The target is a bacterial DUF3788 domain-containing protein.

Target sequence: MEIRLLSEENVYPTNEVLEIILGESYVVFNEFIEIITNKNIGLGVEWRYYKDGKSWLCKVSLKKKTFFWLSVWDGYFKIGFYFAEKNSSEIENLDIANTIKEDFKVSKKIGKLIPLAISMNRKEQITDVLKIIEYKKNLK

Starting binder: SETPAERRIKEAIIKALIKQVADLLDELEDKGLSEKEKEKIARKIYRILKEIAKVAKGNLEIDQAVEQIKDMVEELLDQ

Predicted starting complex, target first:
Amino acid sequence: MEIRLLSEENVYPTNEVLEIILGESYVVFNEFIEIITNKNIGLGVEWRYYKDGKSWLCKVSLKKKTFFWLSVWDGYFKIGFYFAEKNSSEIENLDIANTIKEDFKVSKKIGKLIPLAISMNRKEQITDVLKIIEYKKNLK
Amino acid sequence: SETPAERRIKEAIIKALIKQVADLLDELEDKGLSEKEKEKIARKIYRILKEIAKVAKGNLEIDQAVEQIKDMVEELLDQ
């Protein structure tokens, strides 16, 4: 049974805390954050404690547009996008891993939103997430 | 600690409220709405989102969906 971590409101997810929890995946996390916050992509990151989920999550956005939330698990981090149903068919056309596409096809809708989740623990996965970020950035 | 029946009732209420929000988002996306009409629809959406948050207390996925929907409404109001 896998459990989402960072459950204590008074334990802020500092780099030291994240390194302990993520272990070998911390280098992947750190590289990912550096890439998405770089001037070329320019996403903002904000850690928030969500009392209903009892967890610190990182909200990633640009201006008023939320791109995804990032959650921390034992040895990996998870990225969760929400796409409007009308925009979901183009996900199949992205040059990303088939496992992501297959998981998205069976993802349970919440109203008109379809969650797209990726569990991250290897550097080569960053490229797929960047393609998904670019797709969402170009949605009207 | 909720009973299974209480949980099913809450899930049904949340599903119904989410459907109302989805229908209002379709209306808000219609071209030809005045700013006053957009604001009226948006207020209805925000009111229902508050109800969803109350009933769905403790459900992170629904909290995230609510937050995403608020962003969508703000984008549509800016158009």
């Amino acid at each position: 049974m896998e459990i989402r971590l960072l459950s204590e409101e008074n334990v802020y997810p500092t780099n030291e805390v994240l390194e302990i929890i993520l272990g070998e995946s911390y280098v992947v996390f750190n590289e990912f954050i550096e890439i998405i916050t770089n001037k070329n992509i320019g996403l903002g990151v904000e850690w928030r404690y969500y009392k209903d989920g009892k967890s610190w999550l990182c909200k990633v956005s640009l201006k008023k547009k939320t791109f995804f939330w990032l959650s921390v698990w034992d040895g990996y981090f998870k990225i969760g996008f929400y796409f409007a149903e009308k925009n979901s068919s183009e996900i199949e056309n992205l040059d990303i891993a088939n496992t992501i596409k297959e998981d998205f096809k069976v993802s349970k809708k919440i109203g008109k939103l379809i969650p797209l989740a990726i569990s991250m623990n290897r550097k080569e996965q960053i490229t797929d997430v960047l393609k998904i970020i670019e797709y969402k950035k170009n949605l009207k | 600690s909720e009973t299974p029946a209480e949980r099913r009732i809450k899930e049904a209420i949340i599903k119904a409220l989410i459907k109302q929000v989805a229908d209002l988002l379709d209306e808000l996306e219609d071209k030809g709405l005045s700013e006053k009409e957009k604001e009226k629809i948006a207020r209805k959406i925000y009111r229902i989102l508050k109800e969803i948050a109350k009933v769905a207390k403790g459900n992170l996925e629904i909290d995230q969906a609510v937050e995403q929907i608020k962003d969508m409404v703000e984008e549509l109001l800016d158009q």

All structures and outcomes here are computed predictions, not measurements, and real binding may differ.

## Design 1: position 64

Problem: What happens when p.Gln64Leu puts a hydrophobic side chain in place of an amide on the binder's third helix?

Solution: The design is predicted to bind more tightly and becomes the template, the sequence on which further replacements are made. Glutamine lies against target Trp69 and Tyr82 and hydrogen-bonds to the latter. Leucine gives up that bond but touches both rings, along with target Tyr50 and Leu57, so this largely aromatic patch probably prefers a nonpolar partner. Nearby, binder Ala65 and Gln68 gain ring contacts, and binder Asp71 forms a salt bridge with target Lys59.

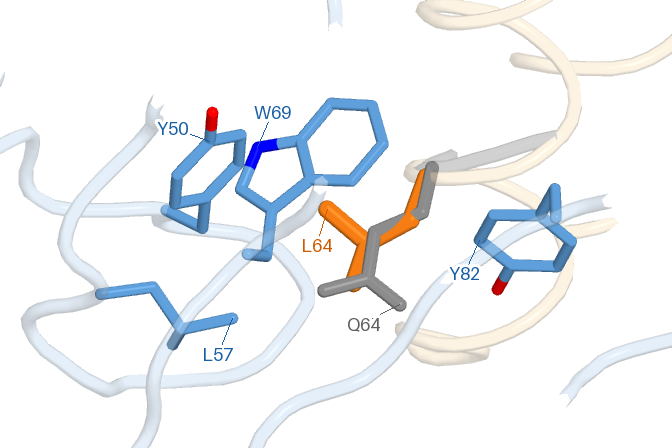
The site of p.Gln64Leu, with the old side chain in gray, the new one in orange, and target Tyr50, Leu57, Trp69 and Tyr82 in blue. These views use one predicted model apiece and draw its polar contacts as dashes; only those that persist from model to model count as bonds in the text.

## Design 2: position 61

Problem: What does leucine do one turn earlier, in p.Glu61Leu?

Solution: Predicted binding is about the same, and the template stays. Glutamate's contact with target Ile110 disappears, while the hydrogen bond to target Tyr82 survives, since it comes from the binder's backbone.

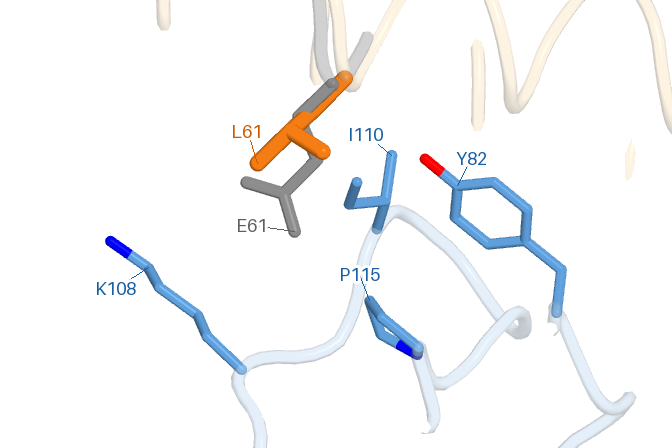
The replacement p.Glu61Leu beside target Tyr82, Lys108, Ile110 and Pro115.

## Design 3: position 68

Problem: The third helix carries another glutamine. How does p.Gln68Leu fare?

Solution: This binder is predicted to bind far more weakly and is set aside. Gln68 rests against target Trp69, Tyr82 and Leu113 and hydrogen-bonds to target Lys136. With leucine, the binder cannot be placed reliably, so there are no new contacts to compare. The site may need a polar group, though that is only an inference.

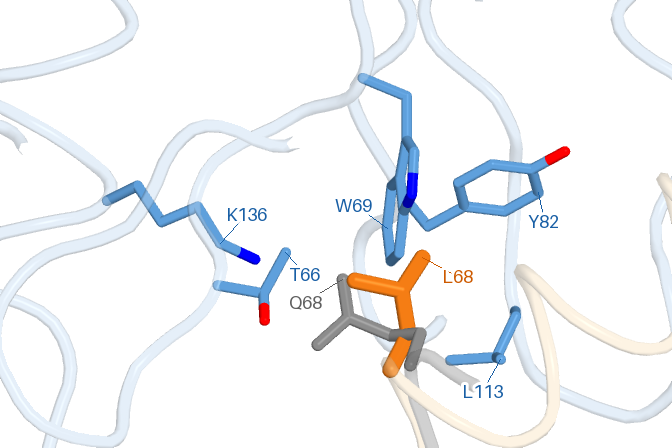
Target Thr66, Trp69, Tyr82, Leu113 and Lys136 around p.Gln68Leu.

## Design 4: position 64

Problem: Valine is hydrophobic too, but smaller. What follows from p.Leu64Val?

Solution: Much weaker binding is predicted, so leucine stays. Valine still meets target Trp69 and Tyr82 but misses Tyr50 and Leu57. Binder Met72 gains a contact with target Leu113, while binder Asp63, Gln68 and Asp71 lose interactions. A short side chain that branches next to the backbone probably fits this patch poorly, and it is also less suited to a helix.

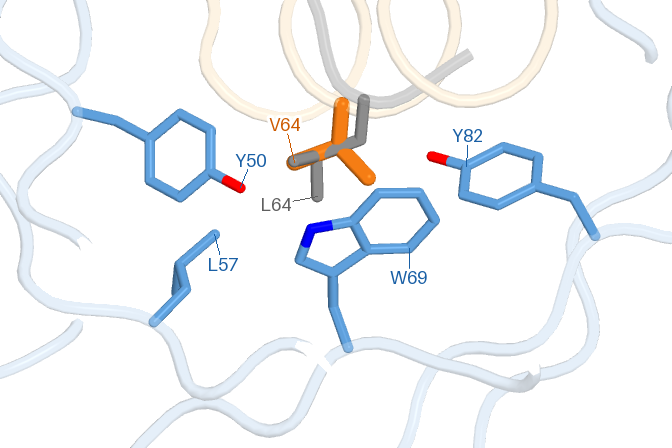
A view of p.Leu64Val with target Tyr50, Leu57, Trp69 and Tyr82.

## Design 5: position 75

Problem: Late in the third helix, a glutamate touches target Lys65. What if p.Glu75Arg reverses its charge?

Solution: The design is predicted to bind about as tightly as the template, which is retained. Arginine still touches Lys65 and adds a hydrogen bond to the backbone of target Lys140. Elsewhere, binder Asp23 pairs with target Lys112 and binder Gln68 bonds to the backbone of target Tyr82, but Gln68 and binder Asp71 lose some packing. The gains and losses may cancel.

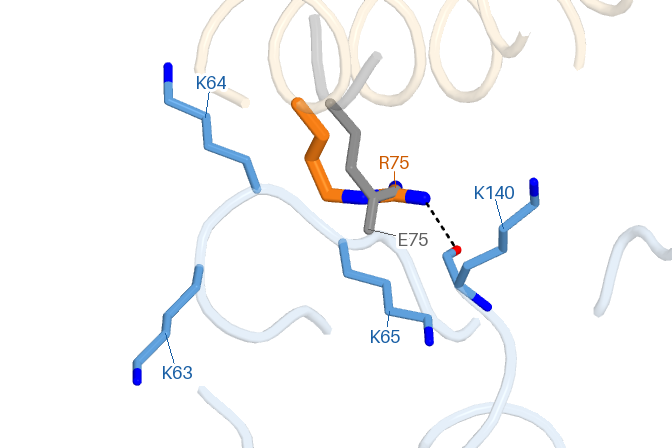
The replacement p.Glu75Arg among target Lys63, Lys64, Lys65 and Lys140.

## Design 6: position 75

Problem: And if p.Glu75Ala trims the same side chain to a methyl group?

Solution: Predicted binding hardly moves, and glutamate is kept. Alanine has no lasting contact with the target, while binder Asp23 again pairs with target Lys112. Touching target Lys65 appears to matter little.

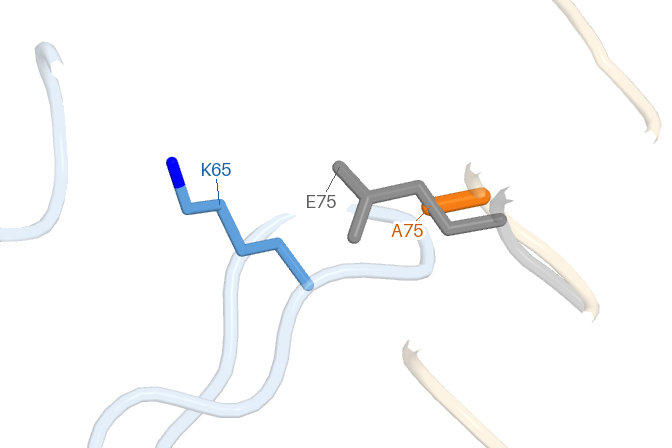
Target Lys65 next to p.Glu75Ala.

## Design 7: position 22

Problem: On the binder's first helix, what comes of adding an acid with p.Ala22Asp?

Solution: The binder is predicted to bind more tightly, and Asp22 joins Leu64 in the template. Alanine simply touches target Lys112. Aspartate contacts both Gly111 and Lys112 in that target loop and hydrogen-bonds to the Lys112 backbone, although binder Ile18 loses touch with Gly111. The new bond plausibly explains the gain, as a carboxylate is a good acceptor for a backbone NH.

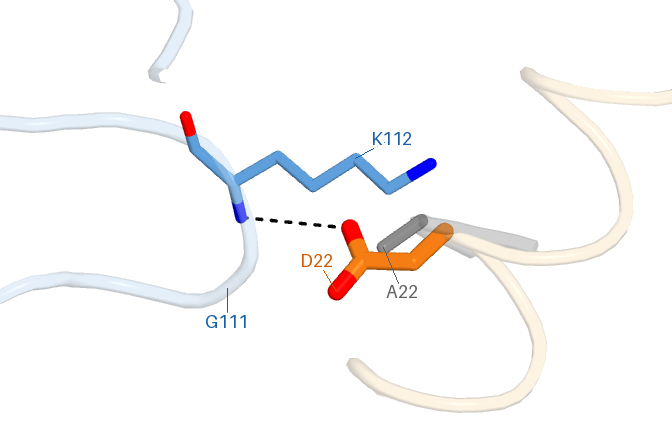
The site of p.Ala22Asp with target Gly111 and Lys112.

## Design 8: position 43

Problem: What is the effect of p.Arg43Lys, which exchanges one positive residue for another on the second helix?

Solution: The prediction is essentially unchanged, and the template stands. Neither side chain engages the target consistently, so the interface has little reason to respond.

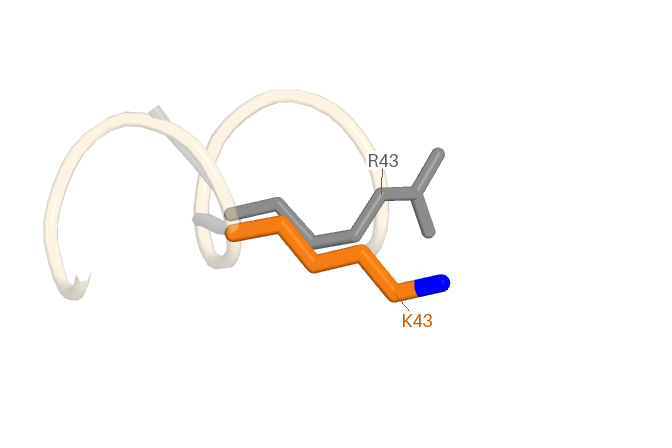
The replacement p.Arg43Lys, with no target residue near enough to draw.

## Design 9: position 61

Problem: Proline restricts the backbone. How does the third helix take p.Glu61Pro?

Solution: Binding is predicted to be about equal, so Glu61 remains. Proline preserves the backbone bond to target Tyr82, and contact with target Ile110 passes to binder Ile62, while binder Gly58 loses its backbone bond to target Asp52. The position lies in the helix's first turn, where proline is often tolerated.

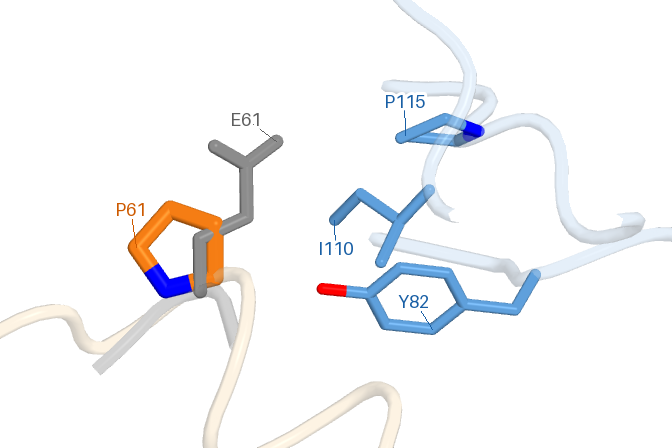
Target Tyr82, Ile110 and Pro115 around p.Glu61Pro.

## Design 10: position 60

Problem: What does an aromatic ring do at the start of the third helix, in p.Leu60Phe?

Solution: The design is predicted to bind more weakly and is dropped. Like leucine, phenylalanine contacts target Tyr50, Gly53 and Leu57, and it also reaches target Arg4. However, binder Gly58 loses its bond to target Asp52, and binder Ala65 leaves target Tyr82. The bulkier ring may nudge its neighbors out of place.

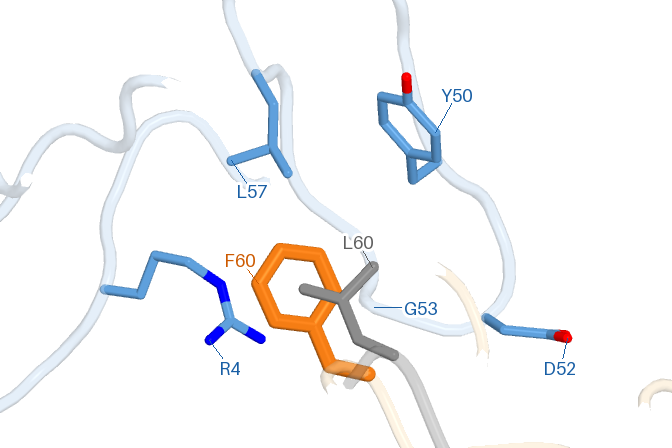
A view of p.Leu60Phe with target Arg4, Tyr50, Asp52, Gly53 and Leu57.

## Design 11: position 60

Problem: What about a smaller, more polar ring, with p.Leu60His?

Solution: This version is predicted to bind far more weakly, and the template keeps Leu60. Histidine holds on to target Leu57 but loses Tyr50 and Gly53. Binder Glu67 also loses its salt bridge to target Arg48 and its hydrogen bond to Tyr50, and binder Asp63 parts from target Asp52. Leucine's nonpolar shape seems to help seat this whole stretch of helix.

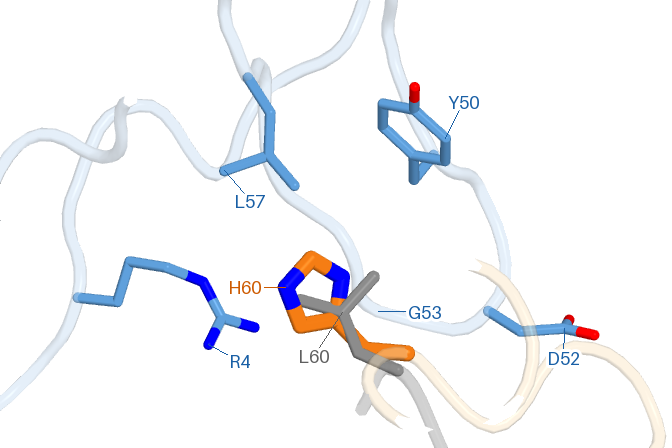
The replacement p.Leu60His beside target Arg4, Tyr50, Asp52, Gly53 and Leu57.

## Design 12: position 29

Problem: A glutamate on the first helix forms a salt bridge with target Lys86. What happens when p.Glu29Gln removes the charge?

Solution: Predicted binding holds level, and the template is unchanged. Glutamine only grazes Lys86. The bridge probably contributes little, as is common when water competes for both charges.

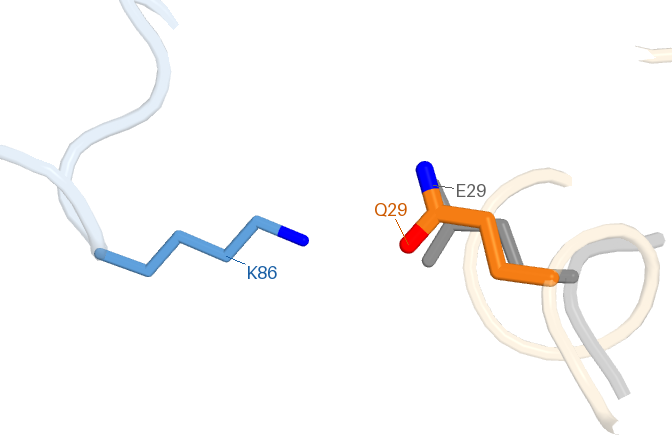
Target Lys86 alongside p.Glu29Gln.

## Design 13: position 65

Problem: How does the binder respond when p.Ala65Phe enlarges a small side chain on the third helix?

Solution: It is predicted to bind about as tightly as before, so alanine stays. Phenylalanine keeps the contact with target Ile110 and trades target Tyr82 for Leu113. Binder Gln68 loses its bond to target Lys136, and binder Asp78 its packing against target Lys64. The extra bulk apparently rearranges contacts without a net benefit.

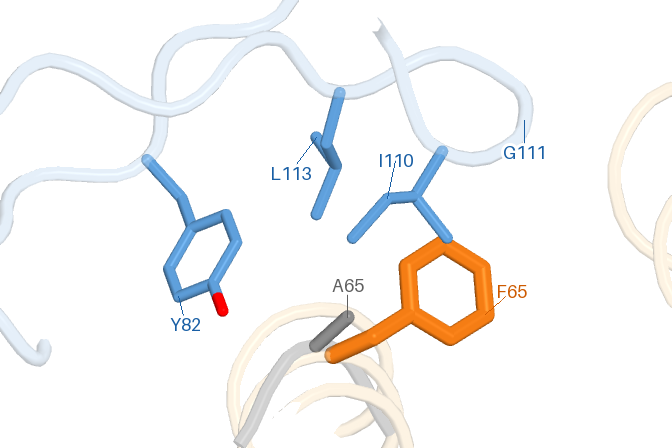
The site of p.Ala65Phe with target Tyr82, Ile110, Gly111 and Leu113.

## Design 14: position 64

Problem: Binder Leu64 faces aromatic residues. What if p.Leu64Phe gives it a ring of its own?

Solution: The design is predicted to bind far more weakly and is not carried forward. In the current template, leucine touches target Tyr50, Trp69 and Tyr82, and phenylalanine adds Leu57 to these. Yet binder Glu67 loses its bond to Tyr50 and its packing against target Lys59, and binder Asp63 leaves target Asp52. The ring may be too large to let the surrounding helix settle.

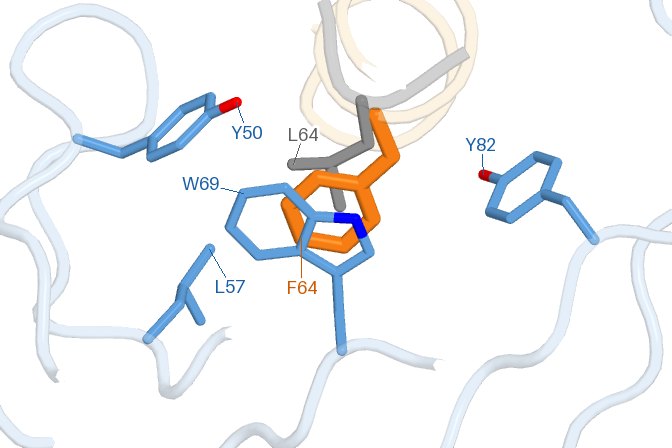
Target Tyr50, Leu57, Trp69 and Tyr82 around p.Leu64Phe.

## Design 15: position 68

Problem: What results when p.Gln68Asn keeps the amide but shortens its reach?

Solution: Little changes in predicted binding, and Gln68 is retained. Asparagine still lies against target Trp69, Tyr82 and Leu113 but makes no bond to target Lys136. That bond therefore looks dispensable, and the earlier leucine result more likely reflects polarity or shape.

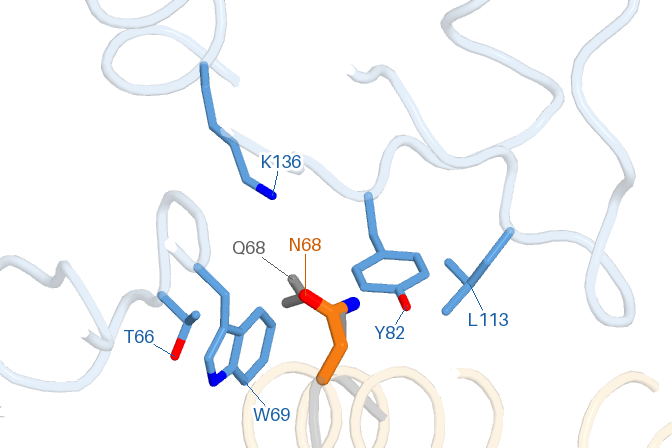
A view of p.Gln68Asn with target Thr66, Trp69, Tyr82, Leu113 and Lys136.

## Design 16: position 63

Problem: What follows when p.Asp63Ala removes a carboxylate early in the third helix?

Solution: The design is predicted to bind more tightly and becomes the template. Aspartate holds its negative charge close to that of target Asp52. Alanine keeps the contact without the charge, and binder Leu60 now reaches target Arg4. Relief of repulsion is the likely reason, perhaps helped by alanine's preference for helices.

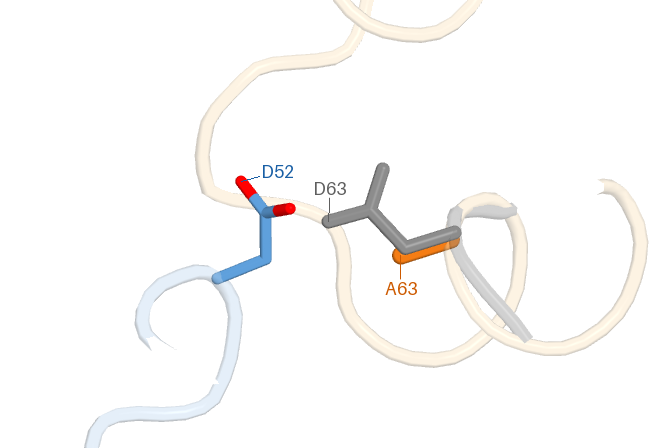
The replacement p.Asp63Ala next to target Asp52.

## What the predictions favor

The best design overall carries p.Ala22Asp/p.Asp63Ala/p.Gln64Leu and is predicted to bind far more tightly than the starting binder.

Final binder: SETPAERRIKEAIIKALIKQVDDLLDELEDKGLSEKEKEKIARKIYRILKEIAKVAKGNLEIALAVEQIKDMVEELLDQ

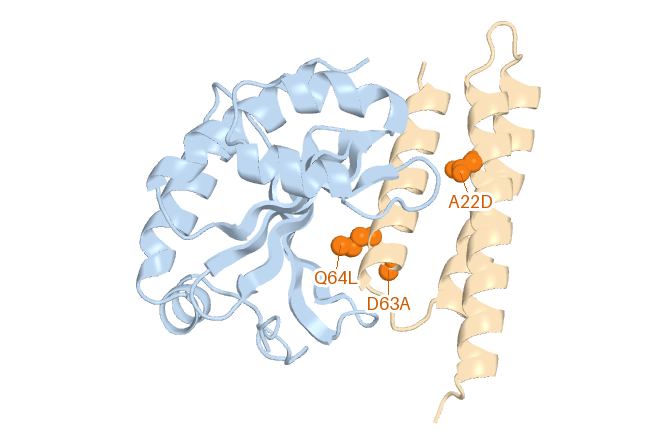
The whole final complex, with the target in pale blue, the binder in pale orange and the side chains of p.Ala22Asp/p.Asp63Ala/p.Gln64Leu as orange spheres.

The binder's third helix carries most of the modelled interface. The predictions favor leucine at binder positions 60 and 64, against the surface formed by target Tyr50, Leu57, Trp69 and Tyr82. They also favor an amide at 68, a small uncharged residue at 63 opposite target Asp52, and aspartate at 22 to bond with the backbone of target Lys112. Binder Asp26, Glu67, Asp71 and Asp78 pair with basic target residues, though no replacement tests their worth. Binder positions 29, 43, 61, 65 and 75 tolerate the replacements tried.

The choices to avoid in the binder are phenylalanine or histidine at 60, valine or phenylalanine at 64, leucine at 68, and a negative charge at 63. On this target, the predictions favor a side chain that fits and leaves its neighbors in place over one that merely touches more residues.